A lysine at the edge of a greasy patch

One lysine stands out on this target. It carries a positive charge at the edge of a surface that is otherwise largely nonpolar, built from strands that display phenylalanine, isoleucine and methionine, with a helix alongside. A binder here has to satisfy both the charge and the grease.

The target is an iron-sulfur cluster assembly protein from Chitinophaga, possibly one domain of it. The binder is a nanobody, a single antibody domain that makes most of its contacts through loops called CDRs. Nothing here was measured at the bench: the structures and the binding outcomes are all computational predictions.

Target sequence: MEAGFNVALQFTPAAQAMVKELLSSIATAPYLRVGVKGGGCSGMGYMIGFDEKAADDIQLDIGGIPVIMKKAHTMYLAGMQIDYQQQEDSSGFVFSAPQ

Starting binder sequence: QVQLVESGGGLVQAGGSLRLSCAASGRTFSTYSMGWFRQAPGKERESVAAIDGSGRLKHYADSVKGRFTISRDNSKNTVYLQMNSLKPEDTAVYYCAADRYNLPGGGDDYDYWGQGTQVTVSS

Predicted structure:
Amino acid sequence: MEAGFNVALQFTPAAQAMVKELLSSIATAPYLRVGVKGGGCSGMGYMIGFDEKAADDIQLDIGGIPVIMKKAHTMYLAGMQIDYQQQEDSSGFVFSAPQ
Amino acid sequence: QVQLVESGGGLVQAGGSLRLSCAASGRTFSTYSMGWFRQAPGKERESVAAIDGSGRLKHYADSVKGRFTISRDNSKNTVYLQMNSLKPEDTAVYYCAADRYNLPGGGDDYDYWGQGTQVTVSS
């Protein structure tokens, strides 16, 4: 963990399994990026996807997954849980705020 | 760096079907997540469906599950939205969007957007 950094980001077992499957099958970038996009607190959206590590990123290892995020995003991601949900033909990642 | 052009909109009676297409130009279509969004007059733009670069993961808004199907053909750089059992509430401008980092269900802030295609569902 980098000095001065403290992020309690969690992945459910389902999310970990799906990310690992995608990394093994979509090998164009080795890190899972988690972040935020958009304006203001009420208009902010979460971002998840594969990317290369940049100089302003921090890196975490969550269940064997190399995760990166911009240092500036850490305050918005702290304590978040990421789940993977599948229902019939619909599937995706879900961000849950800390309780 | 990515340009998106929607087509296939139009006027249709309730209960009918339409298929929207979104042609993408630019590099490496298969590495982009694609989404369909819609905006009705006086409402905020909302996510309708999303698909990852490989076509493996798909996500739908609750209001369209079971009626709409997203798909992609990476050999043609095209994403589709098959809309069945259309309702007047589906009337909106439909936008195609692309983003490198958005896996389905992650976020709605896409980097590239098309100009939109009007879908009007009459009763």

Residues are counted straight along each chain, so the binder's numbers may differ from standard antibody numbering. The lysine is the target's Lys37. In the starting model, the binder's Asp99 and Asp111, both in CDR3, form salt bridges with it. CDR3 also runs along the target's strands, where Leu103 packs on Ile48, Gly49 and Phe93. CDR2 covers the helix side, where Leu57 packs on Met18, Leu22 and Tyr84. Each trial below changes the baseline, meaning the best design so far.

Q: Trial 1 makes two replacements in CDR3, P104R and D109N. Pro104 shares a backbone hydrogen bond with the target's Phe93, while Asp109 packs on Lys37 and bonds to it through its own backbone. True or false: with both in place, the binder no longer binds the target as well as the baseline.

A: False; it is predicted to bind better, and both replacements join the baseline. Arg104 now packs on Tyr46 and Phe95, and neighbouring Leu103 picks up a backbone bond with Phe93. Asn109 keeps the contacts Asp109 had. The long arginine side chain probably helps by reaching more of the target, though the trial doesn't separate the two changes.

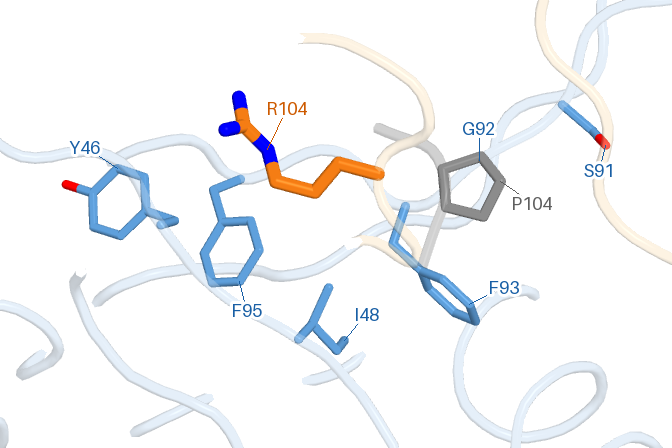
Close-up of P104R, with the old side chain in gray, the new one in orange, and target residues including Tyr46, Phe93 and Phe95 in blue. Here and below, any dashes link polar atoms that lie close in one sampled model; the text follows the consensus of the predictions, so the two can differ.

Q: Trial 2 combines L57N in CDR2 with Y101W and D111T in CDR3. Leu57 packs on Met18, Leu22, Tyr84 and Phe93. Tyr101 packs on Arg33, Met47 and Asp51, and hydrogen-bonds to Asp51 and to the backbone of Ile48. Asp111 holds its salt bridge with Lys37. Indicate whether this trio raises, lowers, or preserves binding to the target.

A: It lowers it, by a large predicted margin, so the baseline stands. The model finds no dependable placement for the new side chains. Losing a nonpolar side chain and a negative charge at once may well hurt, but the trial can't say which replacement matters most.

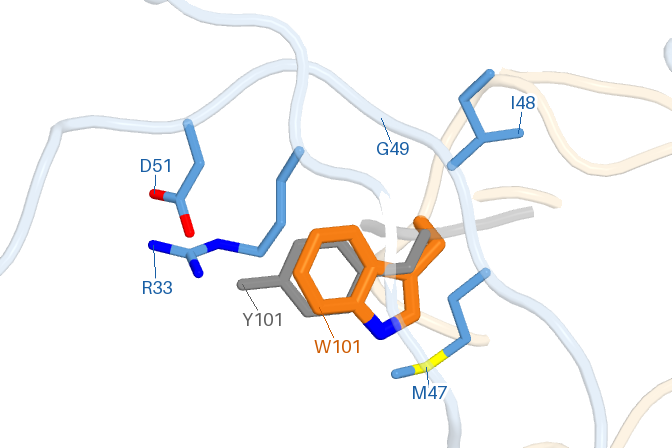
Close-up of Y101W beside the target's Arg33, Met47, Ile48, Gly49 and Asp51.

Q: Trial 3 makes one replacement, R56I, in CDR2. Arg56 packs on Glu21 and Leu22 of the target's helix and forms a salt bridge with Glu21. Is binding to the target preserved in this variant?

A: Yes, essentially preserved, according to the prediction; the baseline stays as it is. Ile56 gives up the salt bridge but packs on Met18 as well as Glu21 and Leu22. Added nonpolar contact may roughly offset the lost charge pairing.

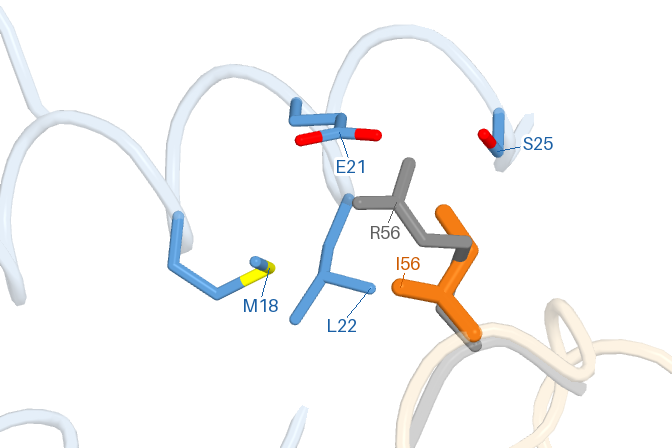
Close-up of R56I against the target's Met18, Glu21, Leu22 and Ser25.

Q: Trial 4 pairs L57R in CDR2 with L103F in CDR3. Leu57 sits on Met18, Leu22, Tyr84 and Phe93. Leu103 packs on Ile48, Gly49, Phe50 and Phe93, and its backbone bonds with Ile48 and Phe93. My supervisor asked me to check this, so I would be grateful for your help: is this version a better binder than the baseline?

A: No, it's predicted to be a much poorer binder, and it is dropped. Neither new side chain settles into a reliable position. A charged arginine is a poor match for the nonpolar surroundings of Leu57, which may be part of the problem, but L103F could contribute too.

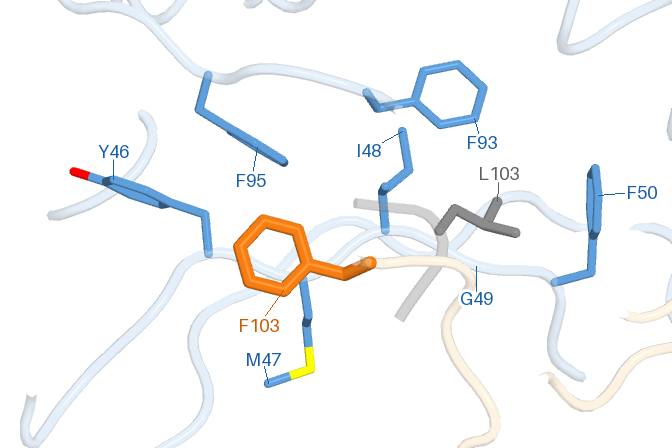
Close-up of L103F near the target's Ile48, Gly49, Phe50, Phe93 and neighbouring residues.

Q: Trial 5 changes CDR3 twice, with Y101V and D111E. Tyr101 packs on Arg33, Met47 and Asp51, and hydrogen-bonds to Asp51 and to the backbone of Ile48. Asp111 pairs with Lys37. I'm deciding whether to order this variant. Does it bind the target better or worse than the baseline?

A: Worse; the predicted drop is large, and the baseline is unchanged. Val101 still packs on Arg33 and Asp51, and now on Gly49, but loses Met47 and the hydrogen bonds. Glu111 keeps the negative charge yet makes no lasting contact with the target. Valine has no hydroxyl to replace tyrosine's, and glutamate's extra length may not suit this spot; the two effects can't be told apart.

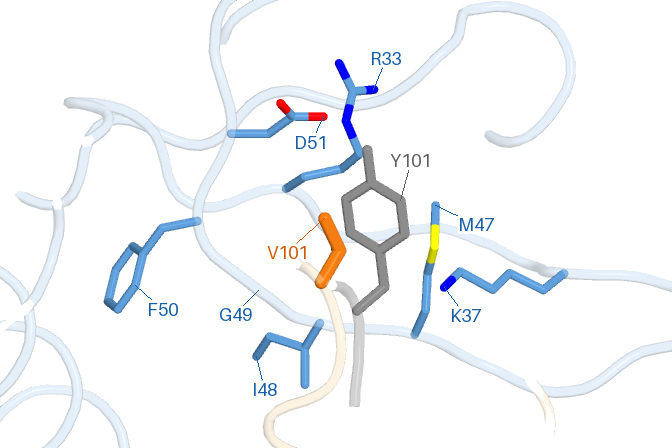
Close-up of Y101V with the target's Arg33, Lys37, Met47, Asp51 and nearby strand residues.

Q: Trial 6 brings together G53F and R56I in CDR2 and Y110W in CDR3. Gly53 has no steady contact with the target, Arg56 packs on Glu21 and Leu22 and pairs with Glu21, and Tyr110 only grazes Lys37. True or false: the binder no longer binds the target as well as the baseline.

A: False; it is predicted to bind better, and all three replacements are carried forward. Phe53 packs on Leu22, Ile26 and Phe50, Ile56 reaches Met18, and the binder's Thr31 now touches Ile26. Trp110 still only grazes Lys37. Since R56I alone made little difference, the new nonpolar contacts of Phe53 are a plausible source of the gain, but no trial isolates them.

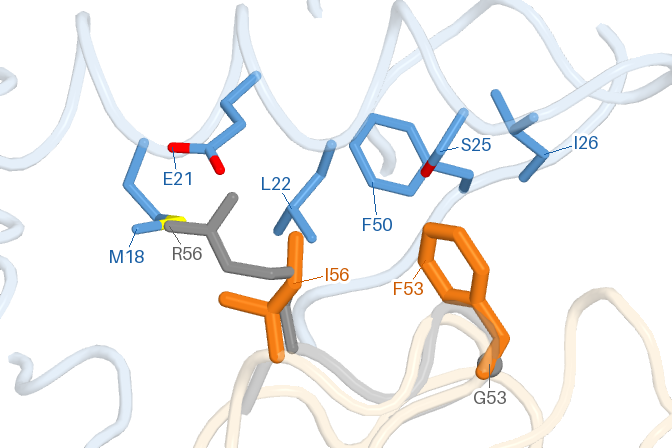
Close-up of G53F and R56I with the target's Met18, Glu21, Leu22, Ser25, Ile26 and Phe50.

Q: Trial 7 trims CDR3 with L103V, R104G and N109G. Leu103 packs on Ile48, Gly49, Phe50 and Phe93. Arg104 packs on Tyr46, Ile48 and Phe95, and its side chain hydrogen-bonds to the backbone of Tyr46. Asn109 packs on Lys37 and bonds to it through its backbone. Indicate whether these replacements raise, lower, or preserve binding to the target.

A: They lower it, with a large predicted loss, and are not kept. The model gives no trustworthy position for any of the three. All are smaller than what they replace, so lost contact surface is a likely factor, with no way to divide the blame.

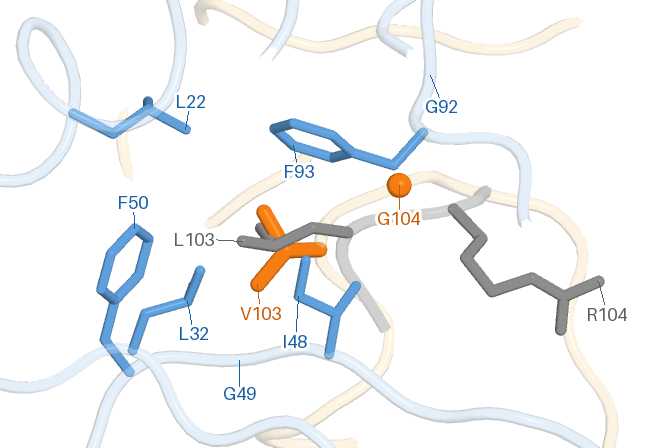
Close-up of L103V and R104G near the target's Leu22, Leu32, Ile48, Gly49, Phe50, Gly92 and Phe93.

Q: Trial 8 puts phenylalanine in two places, I56F in CDR2 and L103F in CDR3. Ile56 packs on Met18, Glu21 and Leu22; Leu103 packs on Ile48, Gly49, Phe50 and Phe93 and shares backbone bonds with Ile48 and Phe93. Is binding to the target preserved in this variant?

A: No, it's predicted to be greatly reduced, and the baseline holds. Yet Phe103 keeps its old contacts and adds Leu22 and Leu32, while Phe56 loses Met18 and gains a backbone bond to Ser91. Asn102 loses its backbone bond with Ile48. The larger rings may strain the fit, but the contacts alone don't explain so big a fall.

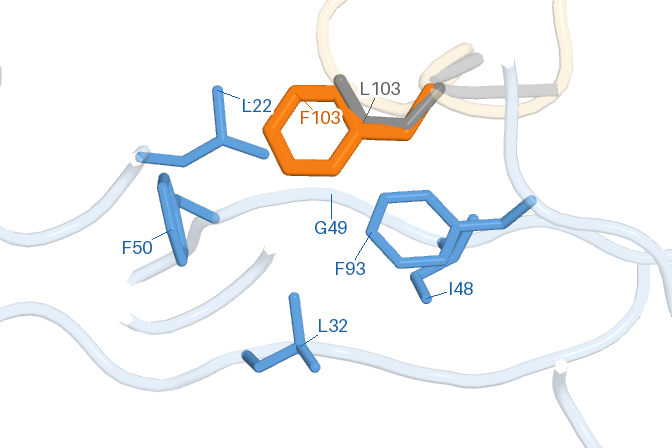
Close-up of L103F with the target's Leu22, Leu32, Ile48, Gly49, Phe50 and Phe93.

Q: Trial 9 is a single replacement in CDR2, L57E. Leu57 packs on Met18, Tyr84 and Phe93. My supervisor wants this one checked too: is the L57E version a better binder than the baseline?

A: No, it's a much poorer binder by prediction, so Leu57 stays. Glu57 has no dependable placement in the model. The likely reason is that a negative charge is a poor substitute for a nonpolar side chain in this mostly nonpolar pocket.

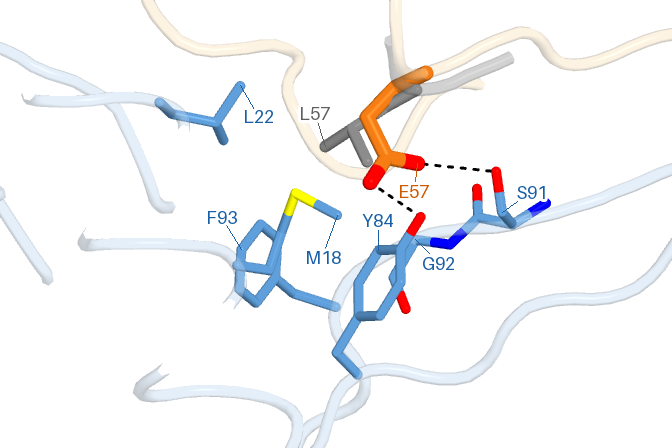
Close-up of L57E among the target's Met18, Leu22, Tyr84, Ser91, Gly92 and Phe93.

Q: Trial 10 is another single replacement, D111Y in CDR3. Asp111 forms a salt bridge with Lys37. If I ordered this variant, would it bind the target better or worse than the baseline?

A: Worse; binding is predicted to drop sharply, and Asp111 remains. Tyr111 makes no steady contact with the target. Tyrosine is neutral, so it can't replace the charge pairing with Lys37, which probably accounts for at least part of the loss.

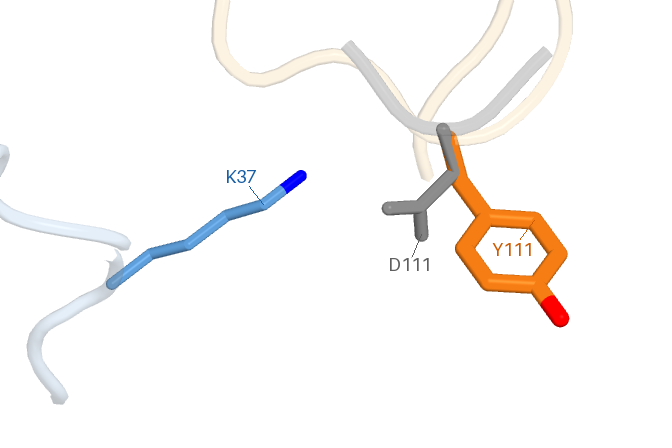
Close-up of D111Y and the target's Lys37.

Q: Trial 11 tests K58I in CDR2. Lys58 meets Ser91 through its own backbone, which makes two hydrogen bonds, one of them backbone to backbone. True or false: with K58I, the binder no longer binds the target as well as the baseline.

A: True, it is predicted to bind less well. The loss is plain, and Lys58 is retained. Ile58 keeps the backbone-to-backbone bond with Ser91 but not the other one. That missing bond may contribute, though the contacts say nothing about what the lysine side chain itself was doing.

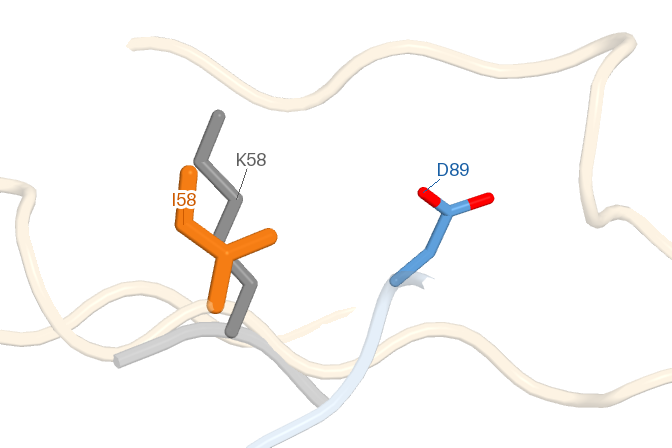
Close-up of K58I near the target's Asp89.

Q: Trial 12 is G105L, in CDR3. Gly105 makes no steady contact with the target. Indicate whether this replacement raises, lowers, or preserves binding.

A: It raises it, in the prediction, and Leu105 enters the baseline. The new side chain does little more than brush Ser91, so the contacts don't really explain the gain.

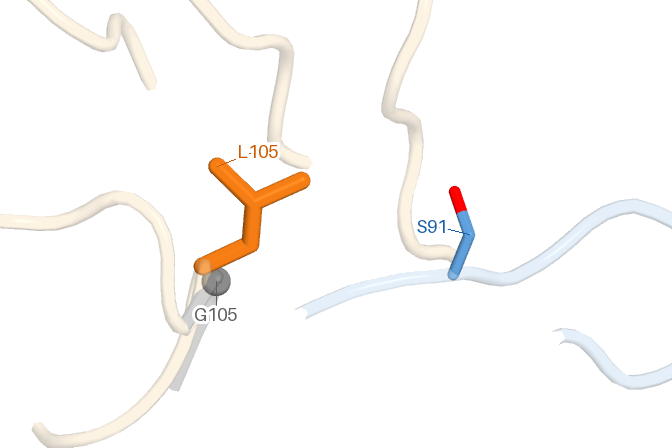
Close-up of G105L beside the target's Ser91.

Q: Trial 13 changes three CDR3 positions, with R104Y, N109D and W110Y. Arg104 packs on Tyr46 and Phe95, and its side chain bonds to the backbone of Tyr46. Asn109 packs on Lys37 and bonds to it through its backbone, and Trp110 grazes the same lysine. Is binding to the target preserved?

A: No, it's strongly reduced in the prediction, and the baseline is kept. Tyr104 packs on Tyr46, Ile48 and Phe95, but the arginine's hydrogen bond is gone. Asp109 holds the old contacts, Tyr110 has none that last, and Leu105 even gains contact with Ser91, Gly92 and Phe93. The lost arginine bond may matter, but the contacts don't account for the size of the drop.

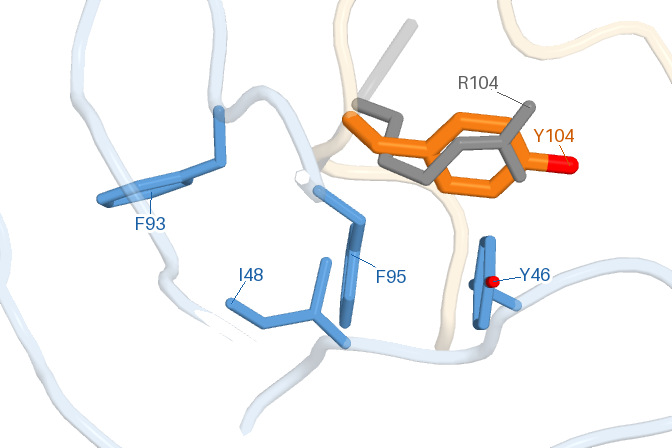
Close-up of R104Y with the target's Tyr46, Ile48, Phe93 and Phe95.

Q: Trial 14 combines R100H, Y101T and N109D, all in CDR3. Arg100 forms a salt bridge with Asp51 and reaches the backbone of Phe50 with its side chain. Tyr101 packs on Arg33, Met47, Gly49 and Asp51, and hydrogen-bonds to Asp51 and to the backbone of Ile48. Asn109 sits on Lys37. For my supervisor once more: is this a better binder than the baseline?

A: No, it's predicted to be far poorer, and nothing is carried over. His100 makes no lasting contact, and Thr101 is left with a side-chain bond to the backbone of Phe50. Asp109 keeps its place on Lys37, while Asn102 and Leu103 each lose a backbone bond. Losing the charge pairing and the tyrosine's broad contact probably both hurt, though their shares are unknown.

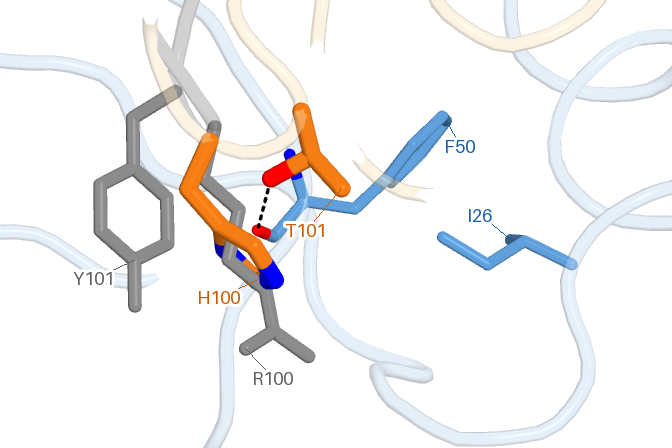
Close-up of R100H and Y101T, with the old binder laid onto the new pose, near the target's Ile26 and Phe50.

Q: Trial 15 pairs H59Y in CDR2 with N102V in CDR3. His59 only skims Ser90 and Ser91, while Asn102 shares a backbone bond with Ile48. Would an order for this variant bring a better or worse binder than the baseline?

A: Worse; a large drop is predicted, and the baseline doesn't move. Tyr59 still skims Ser90. Val102 keeps the backbone bond and also packs on Ile48 and Phe93, but its neighbours suffer: Arg100 loses its bond to the backbone of Phe50, and Tyr101 loses its backbone bond with Ile48 and its packing on Asp51. Valine's nonpolar side chain may pull the loop out of register, but H59Y can't be ruled out as a cause.

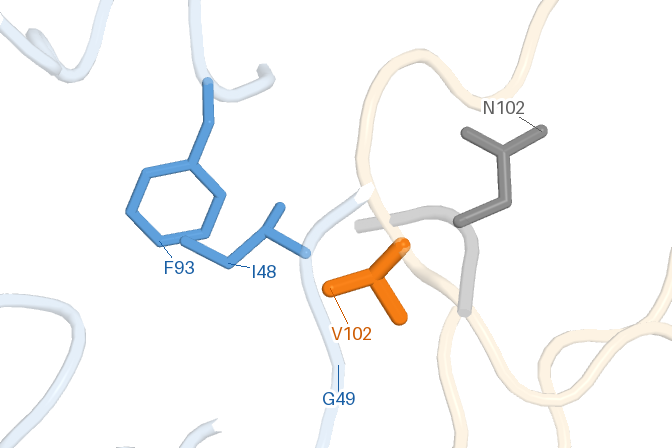
Close-up of N102V with the target's Ile48, Gly49 and Phe93.

Q: Trial 16 tries F53W in CDR2 with N109D and W110Y in CDR3. Phe53 packs on Leu22, Ile26 and Phe50, Asn109 packs on Lys37 and bonds to it through its backbone, and Trp110 grazes that lysine. True or false: the binder no longer binds the target as well as the baseline.

A: True, it is predicted to bind much less well, and the baseline survives. Trp53 keeps every contact and adds Ser25. Asp109 swaps its backbone bond for a salt bridge with Lys37, and Tyr110 has no steady contact. Tryptophan's extra bulk may fit poorly, but the contacts don't explain the fall.

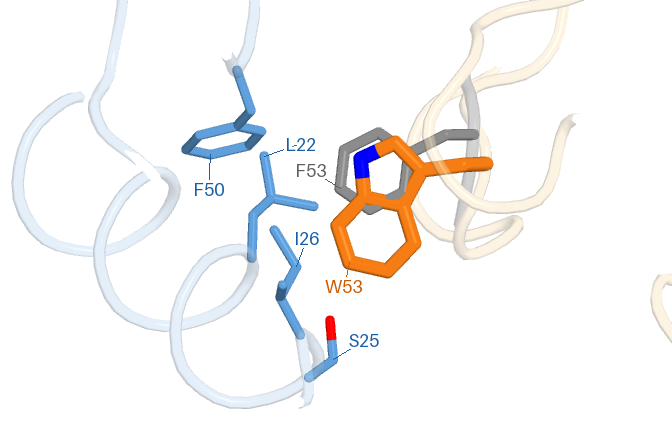
Close-up of F53W with the target's Leu22, Ser25, Ile26 and Phe50.

Q: Trial 17 pairs F53Y in CDR2 with D111S in CDR3. Phe53 packs on Leu22, Ile26 and Phe50, and Asp111 forms its salt bridge with Lys37. Indicate whether the pair raises, lowers, or preserves binding to the target.

A: It lowers it, again by a large predicted margin, and neither replacement is kept. Tyr53 retains the packing and adds side-chain hydrogen bonds to Ser25 and to the backbone of Leu22. Ser111 merely grazes Lys37. The lost charge pairing is a likely contributor, since serine is neutral, but the effect of F53Y remains unresolved.

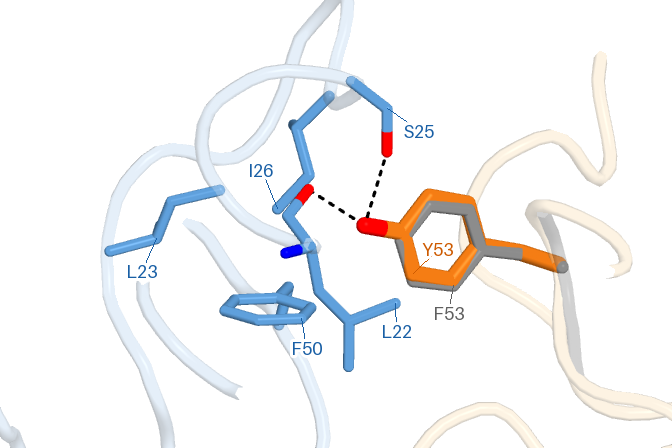
Close-up of F53Y with the target's Leu22, Leu23, Ser25, Ile26 and Phe50.

The best design overall is therefore the one that emerged from trial 12. It differs from the start by G53F, R56I, P104R, G105L, D109N and Y110W, and it is predicted to bind far better than the start.

Final binder sequence: QVQLVESGGGLVQAGGSLRLSCAASGRTFSTYSMGWFRQAPGKERESVAAIDFSGILKHYADSVKGRFTISRDNSKNTVYLQMNSLKPEDTAVYYCAADRYNLRLGGDNWDYWGQGTQVTVSS

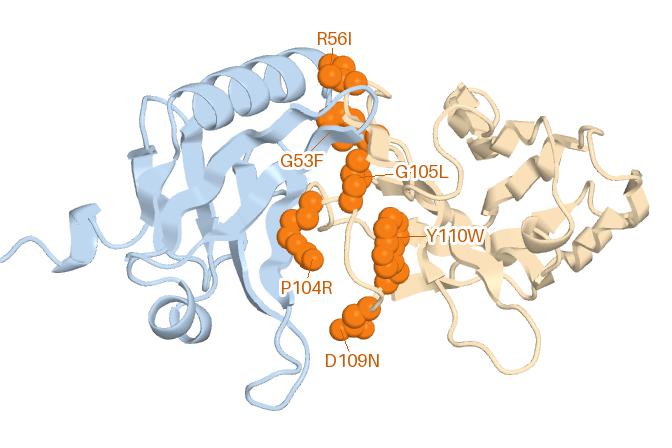
The whole final complex, with the target in pale blue, the binder in pale orange, and the side chains that differ from the start as orange spheres.

So what does this target want from a binder? At Lys37, the predictions favor an aspartate at position 111. Tyrosine there fails on its own, and threonine, glutamate and serine all appear in losing combinations, so neither a neutral side chain nor simply any acid seems to do. Asp99 also pairs with Lys37 but was never varied.

Against Met18, Tyr84 and Phe93, the predictions favor a nonpolar side chain at position 57, where leucine serves well. Glutamate fails there alone, and asparagine and arginine fail in company, so polar and charged groups are best avoided. Nearby, position 56 tolerates either arginine or isoleucine, and position 53 seems to suit phenylalanine over Leu22, Ile26 and Phe50. Tryptophan and tyrosine at 53 appear only in losing combinations, so the case against them is open. Lysine is preferred to isoleucine at 58.

Along the strands, Leu103 and Tyr101 look like central contacts. Every change to them accompanies a large predicted loss, but always alongside other replacements, so the advice to keep them is sensible rather than proven. The same caution applies to Arg100, which pairs with Asp51, and to Asn102. Arginine at 104 came in with a gain, and glycine and tyrosine there sit in losing groups. Leucine at 105 helps on its own, for reasons the contacts leave unclear.

The broader lesson is that more contacts don't guarantee a better prediction. Several variants kept or added contacts and still fell far behind. What the predictions favor is a matched acid for Lys37, nonpolar side chains over the greasy patch, and caution about extra bulk where the fit already works.